The target is a single-stranded DNA-binding protein from Erythrobacteraceae: MTNIAILTGRLARDPETRQTSGGTSITAITVVTDRPARNAEGKTYKDENGYTAKESEFHRVTCFNGLSKTVAEHCTKGQLISVQGRIHYTQWDDADGVTRYGTEILADKVEFLSRGKGPSED

The starting binder is a nanobody, numbered sequentially along its chain: QVQLVESGGGLVQAGGSLRLSCAASGFTSSILAIHWYRQAPGKEREWVAAISTKGGRTHYADSVKGRFTISRDNAKNTVYLQMNSLKPEDTAVYYCNVVEQIFPFHAEEYWGQGTQVTVSS

Here is the predicted structure of the unmutated complex.
């Protein structure tokens, strides 16, 4: 059975890396994708600044192990990347006992399509 | 290194009581919840009880409400399952499960090896 997600977009913020207690390196990134927004008539329109209005979606992408380290080392906010992975759904109770639901893309591949901005470039 | 060690299992007559312990060590991140599960021979693993990390909120499967009590010693990182009024259908291997939150949307689970509880007629 097939479960494949492919995204091309920009990082909405710098990568965030953590270690699990089991020793796995995990890096989280948020990939933003844009598409032209359309009005009720199905047409594109201009925003208040004269640019084509856009709809943005923010995708949670999780990278493990070697890919985690590569992304953490080479990616920064604004970088254009391509991600291939699989869609993963989670359910857990938070610290207050409230059931939470999550959706993420577990990355298998990441391609760096533009230069990222490193911390020293800010 | 992460370890989850259950203890307190054994053989007990119907109507009796047992107290299970789950000692957790080696966790370096936030633990969201600790659960007890059980698996009887030939059956799927089933959820029994949960306790949250903050506030001590507890939740129970309908089959054990009123008979089992989950509690936690935060100083020792240990969770207990007090099982009263035991029935033969409570016979199972009992597993401790820890949910570690890595990111707001991503959690990892850890399982103990289990402790056998046998309730005789």
């Amino acid at each position: 059975m097939t479960n494949i997600a492919i995204l091309t977009g920009r990082l909405a913020r710098d990568p965030e890396t953590r270690q699990t207690s089991g020793g796995t390196s995990i890096t989280a990134i948020t990939v933003v994708t844009d598409r032209p927004a359309r009005n009720a008539e199905g047409k594109t329109y201009k925003d208040e600044n004269g640019y084509t209005a856009k709809e943005s979606e923010f995708h949670r992408v999780t990278c493990f192990n070697g890919l985690s380290k590569t992304v953490a080392e080479h990616c920064t906010k604004g970088q254009l990347i391509s991600v291939q992975g699989r869609i993963h759904y989670t359910q857990w109770d938070d610290a207050d006992g409230v059931t939470r639901y999550g959706t993420e893309i577990l990355a298998d591949k990441v391609e760096f399509l533009s230069r990222g901005k490193g911390p020293s470039e800010d | 290194q992460v370890q989850l060690v259950e203890s307190g299992g054994g053989l007990v007559q119907a109507g009796g009581s047992l107290r299970l312990s789950c000692a957790a060590s080696g966790f370096t991140s936030s633990i969201l919840a600790i659960h007890w599960y059980r698996q009887a021979p030939g059956k799927e693993r089933e959820w029994v009880a949960a306790i949250s990390t903050k506030g001590g909120r507890t939740h129970y499967a309908d089959s054990v409400k009123g008979r089992f009590t989950i509690s936690r010693d935060n100083a020792k990182n240990t969770v207990y399952l007090q099982m009263n009024s035991l029935k033969p259908e409570d016979t199972a291997v009992y597993y401790c499960n820890v949910v570690e939150q890595i990111f707001p949307f991503h959690a990892e689970e850890y399982w103990g090896q289990g402790t056998q509880v046998t309730v005789s007629s």

All structures and binding outcomes here are computed predictions, with no experiments behind them.

Q: Would swapping Q to E at position 101 and F to W at position 105, both in the binder's CDR3, likely compromise its hold?

A: Unlikely; the predicted hold tightens, making this the baseline. E101 rests against target W92, which Q101 only grazed. W105 keeps target R60, loses E104 and hydrogen-bonds through its backbone to T90. Either swap could be responsible.

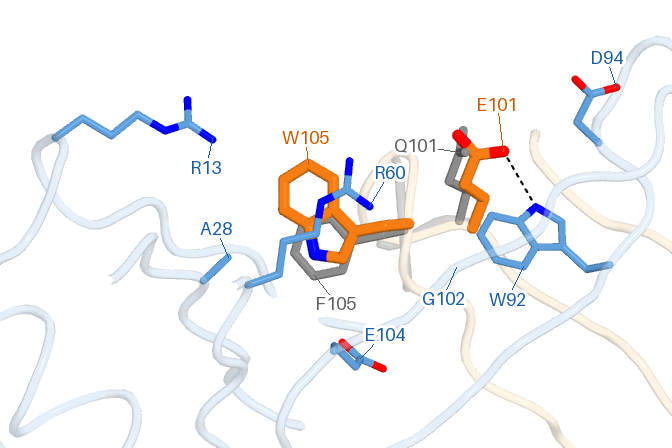
Q to E at 101 and F to W at 105 near target R60, W92 and E104, with old side chains gray, new ones orange and target residues blue. These views use one predicted model apiece and draw its polar contacts as dashes; a bond that most other predictions lack is treated as absent in the text.

Q: Is F to W at position 103, in CDR3, harmful or helpful?

A: Very harmful, the prediction says, so F103 stays. Its ring lies against target E16, R18, I26 and A28, whereas the tryptophan design cannot be reliably placed on the target. The larger ring may not fit.

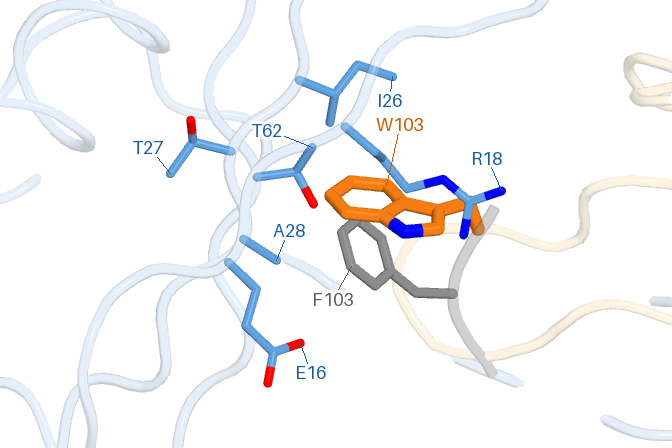
F to W at 103, beside target E16, R18, I26 and A28.

Q: If A to G at position 33, in CDR1, were made, would binding suffer?

A: No, predicted binding holds about steady, and the baseline stands. A33 only brushes target D93, so losing its methyl group probably costs little. Binder L32 picks up target A95.

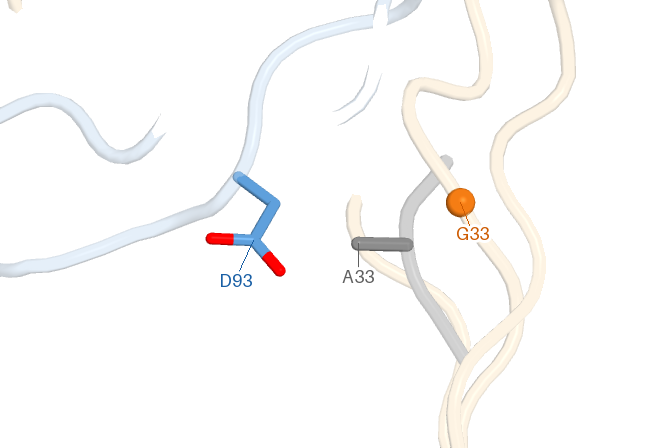
A to G at 33, near target D93.

Q: Does a CDR3 design with A to K at position 107, E to L at 108 and E to Q at 109 enhance binding?

A: Yes, it enhances predicted binding and becomes the baseline. K107 and L108 keep their predecessors' partners, target W92 and T20. Where E109 had no lasting contact, Q109 meets W92 and hydrogen-bonds to the target's Q91 backbone. Binder A33 and H35 also gain target A95 and D93, while T28, E100 and I102 give up some contact. Shedding negative charge may suit the target's acidic D93–D96 stretch, though no swap is isolated.

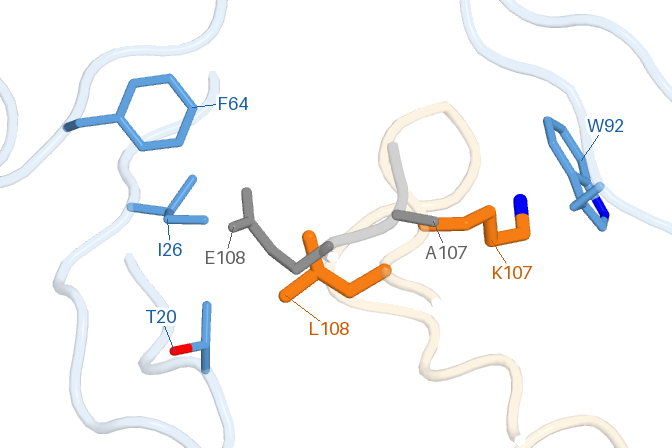
A to K at 107 and E to L at 108, with target T20, I26, F64 and W92.

Q: With S to I at position 52, in CDR2, does the binder grip more tightly than the baseline?

A: No, far less tightly in the model, and S52 stays. Isoleucine presses against target A95, which serine only skimmed, but binder A33 loses that same residue. The branched side chain may push the target's loop out of place.

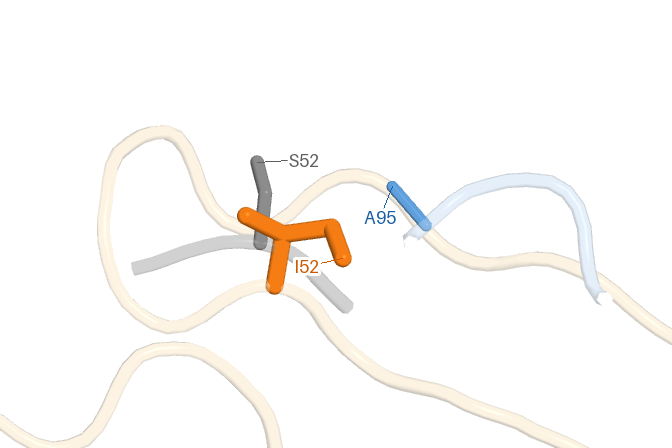
S to I at 52, beside target A95.

Q: Can a design with R to S at position 57 in CDR2, plus K to P at 107 and Q to R at 109 in CDR3, out-bind the baseline?

A: No, it is predicted to fall short and is dropped. S57 loses a faint touch on target D96, P107 adds T90 to its W92 contact, and R109 keeps glutamine's partners. Binder V2 and F103 lose target S21 and T17, with small gains elsewhere. Proline may strain the loop, but the contacts give no clear cause.

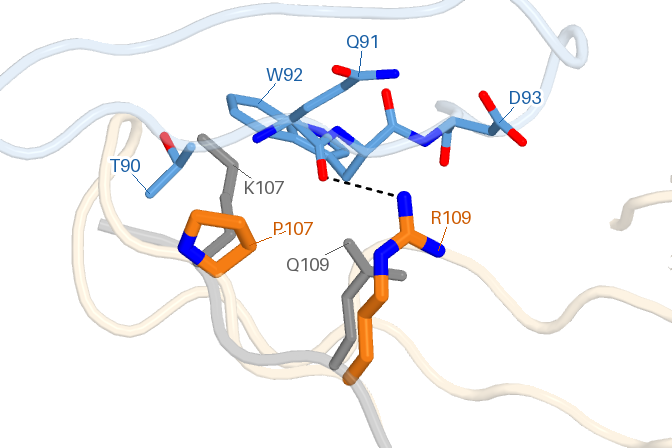
K to P at 107 and Q to R at 109, near target T90, Q91, W92 and D93.

Q: Would T to N at position 28 in CDR1, with L to F at 108 and Y to P at 110 in CDR3, likely compromise the hold?

A: Yes, likely severely, so the baseline stands. In it, T28 hydrogen-bonds through its backbone to target S21, L108 leans on T20 and Y110 grazes S21. The new design finds no dependable binding position. Disturbing this one patch from several sides may be too much.

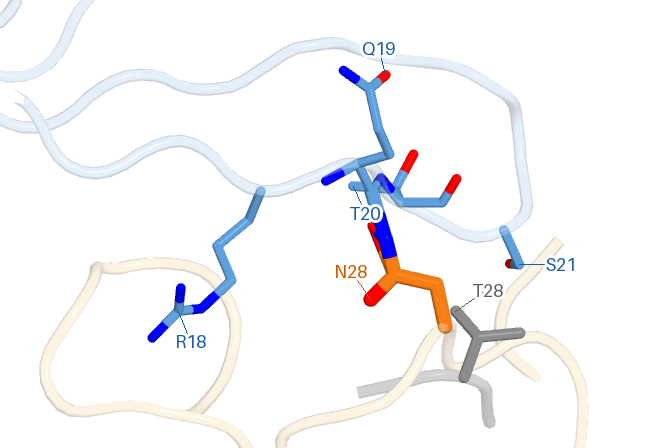
T to N at 28, beside target R18, Q19, T20 and S21.

Q: Is S to D at position 29, in CDR1, harmful or helpful?

A: Helpful, by prediction, and it joins the baseline. S29 brushed target Q19 and S21, while D29 has no stable partner. However, binder T28 regains a hydrogen bond to S21 and E100 settles against it, even as F103 loses target T17. The benefit seems indirect, perhaps through loop positioning.

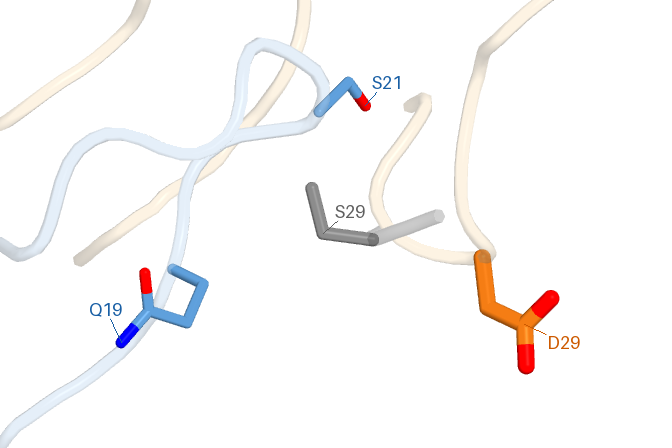
S to D at 29, near target Q19 and S21.

Q: If G to S at position 55, in CDR2, were made, would binding suffer?

A: No, computed binding holds about steady, and the baseline is unchanged. Neither residue keeps contact with the target, which probably explains the indifference.

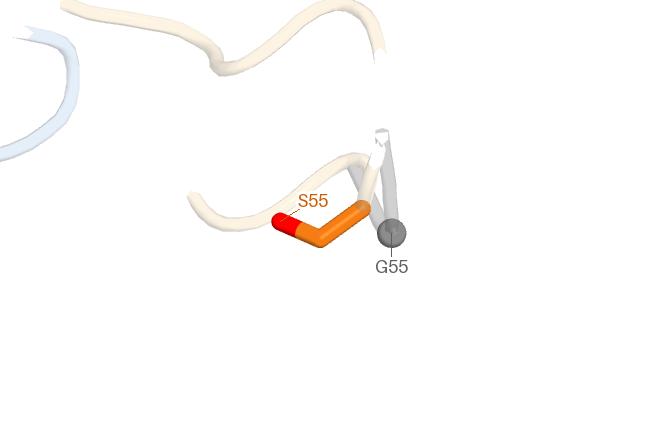
G to S at 55, with no target residue close enough to draw.

Q: Does F to Y at position 27 in CDR1, with E to F at 100 and L to Q at 108 in CDR3, enhance binding?

A: No, it reduces predicted binding and is set aside. Y27 skims target S21 just as F27 did. E100 touched T20 and hydrogen-bonded to S21's side chain and backbone; phenylalanine cannot make those bonds and drifts out of contact. Q108 also loosens on T20. The lost bonds are a plausible cause, though not an isolated one.

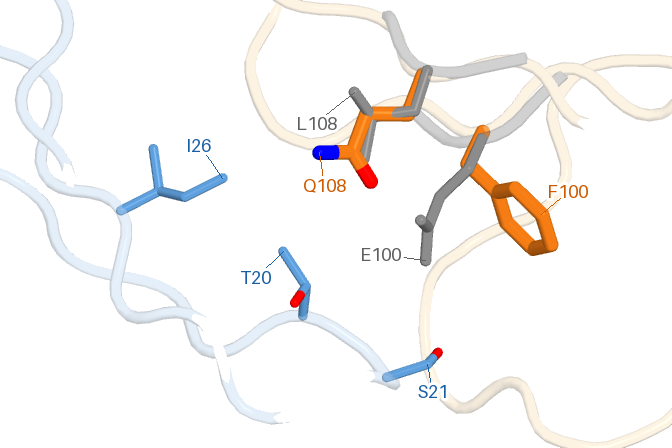
E to F at 100 and L to Q at 108, with target T20, S21 and I26.

Q: With I to L at position 102, in CDR3, does the binder grip more tightly than the baseline?

A: No, less tightly in the model, so I102 stays. Both residues contact target T20 and I26 and hydrogen-bond through their backbone to R18. The contacts don't explain the loss; isoleucine's branching may simply fit better.

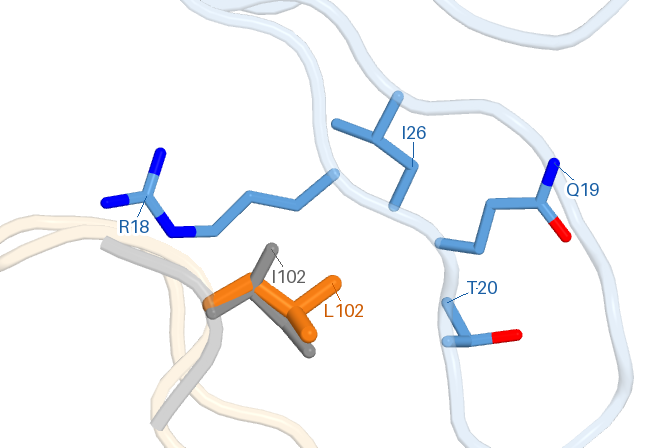
I to L at 102, near target R18, T20 and I26.

Q: Can a design with G to P at position 26 in CDR1, plus F to L at 103 and H to S at 106 in CDR3, out-bind the baseline?

A: No, it is predicted to fall far short and is discarded. P26 sits closer against target S21, but binder T28 loses its backbone bond there. L103 keeps target I26 and A28 and adds T62, yet lets go of E16 and R18. S106 retains the hydrogen bond to target E104 but loses histidine's snug fit against T62, F64 and E104. Removing both rings probably leaves this surface poorly covered.

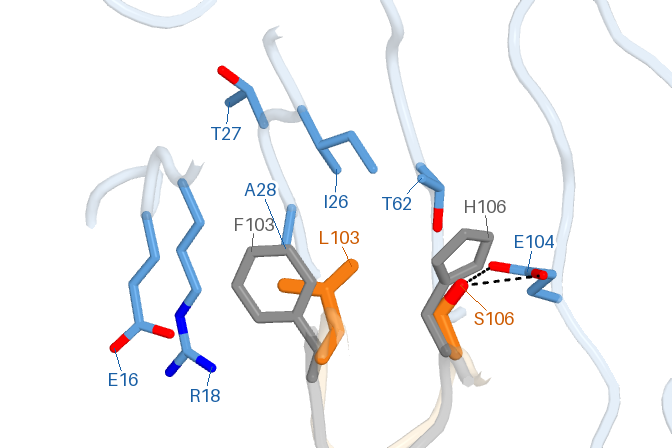
F to L at 103 and H to S at 106, with target E16, R18, I26, A28, T62 and E104.

Q: Would S to N at position 30, in CDR1, likely compromise the hold?

A: Unlikely; the predicted hold stays about the same, and the baseline is kept. A glancing contact with target S21 gives way to one with Q19, suggesting a peripheral position.

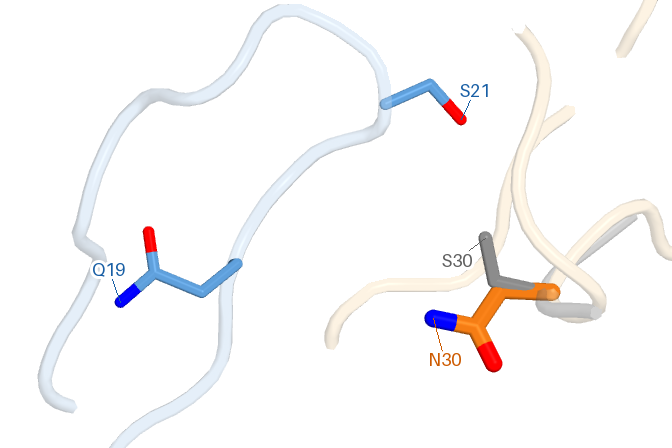
S to N at 30, near target Q19 and S21.

Q: Is combining G to S at position 55 and R to S at 57 in CDR2 with V to L at 99 in CDR3 harmful or helpful?

A: Helpful, according to the model, and all three enter the baseline. Position 55 stays off the target. S57 gives up the salt bridge R57 had by now formed with target D96, while L99, like valine, rests on target W92. Since S55 alone was neutral, the gain probably involves 57 or 99; the longer leucine may fit the tryptophan better.

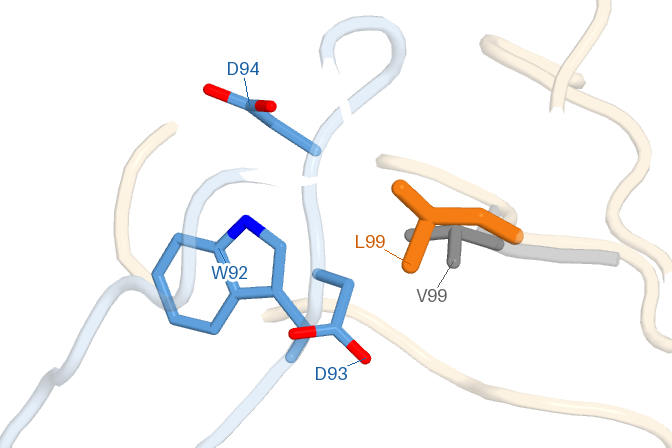
V to L at 99, beside target W92, D93 and D94.

Q: If H to R at position 35, in CDR1, were made, would binding suffer?

A: Yes, predicted binding suffers badly, so H35 stays. Arginine keeps the hydrogen bond to the target's D93 backbone but not histidine's close fit against that residue. Binder A33 loses target A95, and Q109 loses its bond to Q91. Despite the attractive charge, arginine is probably too long here.

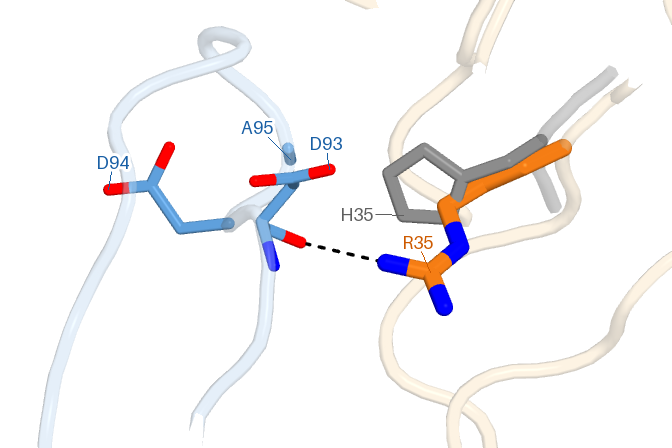
H to R at 35, near target D93, D94 and A95.

Q: Does A to Y at position 50, in CDR2, enhance binding?

A: No, it reduces predicted binding, and A50 stays. Both residues touch target A95, but with tyrosine, binder A33 loses A95 and H59 shifts from target D96 to A95. As at position 52, added bulk seems to displace the target's loop.

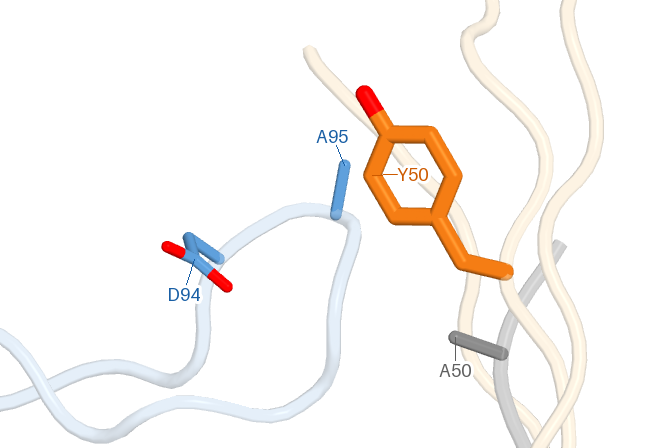
A to Y at 50, beside target D94 and A95.

Q: With I to M at position 31 in CDR1 and L to F at 99 in CDR3, does the binder grip more tightly than the baseline?

A: No, less tightly by prediction, so neither is kept. M31 still only grazes target S21 and F99 still meets W92, but binder V2 loses S21 and T28 loses its hydrogen bonds to it. Either swap might shift the binder away from that loop.

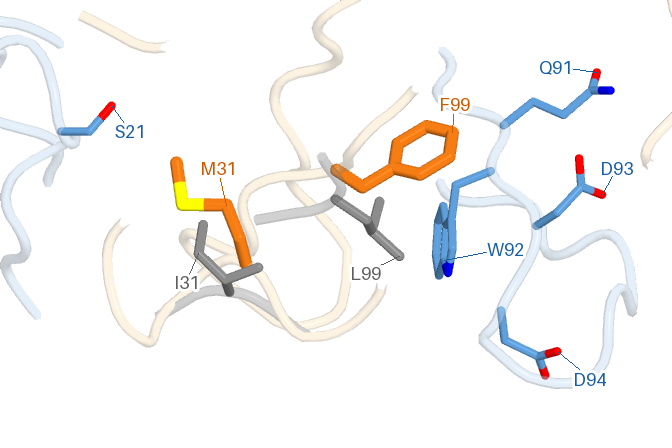
I to M at 31 and L to F at 99, with target S21, Q91, W92 and D93.

The best design is the last baseline, with a confidently modelled interface and far better predicted binding than the start: QVQLVESGGGLVQAGGSLRLSCAASGFTDSILAIHWYRQAPGKEREWVAAISTKSGSTHYADSVKGRFTISRDNAKNTVYLQMNSLKPEDTAVYYCNVLEEIFPWHKLQYWGQGTQVTVSS

It carries D29, S55, S57, L99, E101, W105, K107, L108 and Q109.

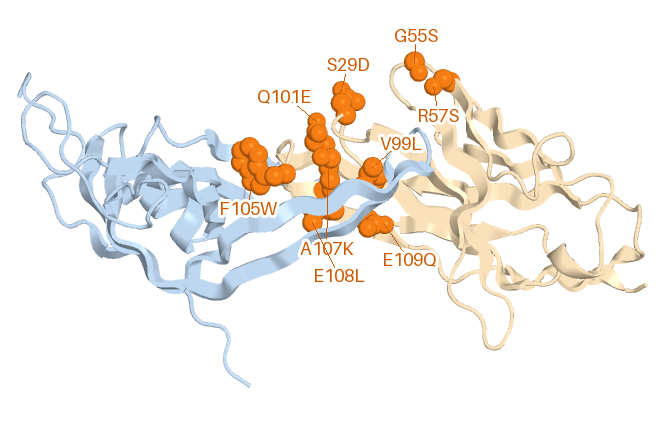
The final complex, target pale blue and binder pale orange, with side chains changed from the start as orange spheres.

So what does this target want? On its strands, the predictions favor well-fitted rings and hydrophobic side chains from CDR3: I102 and L108 on target T20, F103 across E16, R18, I26 and A28, W105 on R60, and H106 on F64 and E104. At target S21, they favor the hydrogen-bonding T28 and E100, with D29 helping indirectly.

Along target Q91–G97, the favored design sets L99 and K107 against W92 and bonds Q109 to Q91. It offers the polar H35 and Y37 to D93 and H59 to D96, with W47 against D96 and G97 and the small A33 and A50 next to A95.

The predictions argue against extra bulk at binder positions 35, 50, 52 and 103, and against even leucine at 102. They favor shape over charge pairing at this acidic loop, where a lost salt bridge is tolerated and an added arginine at 35 is not.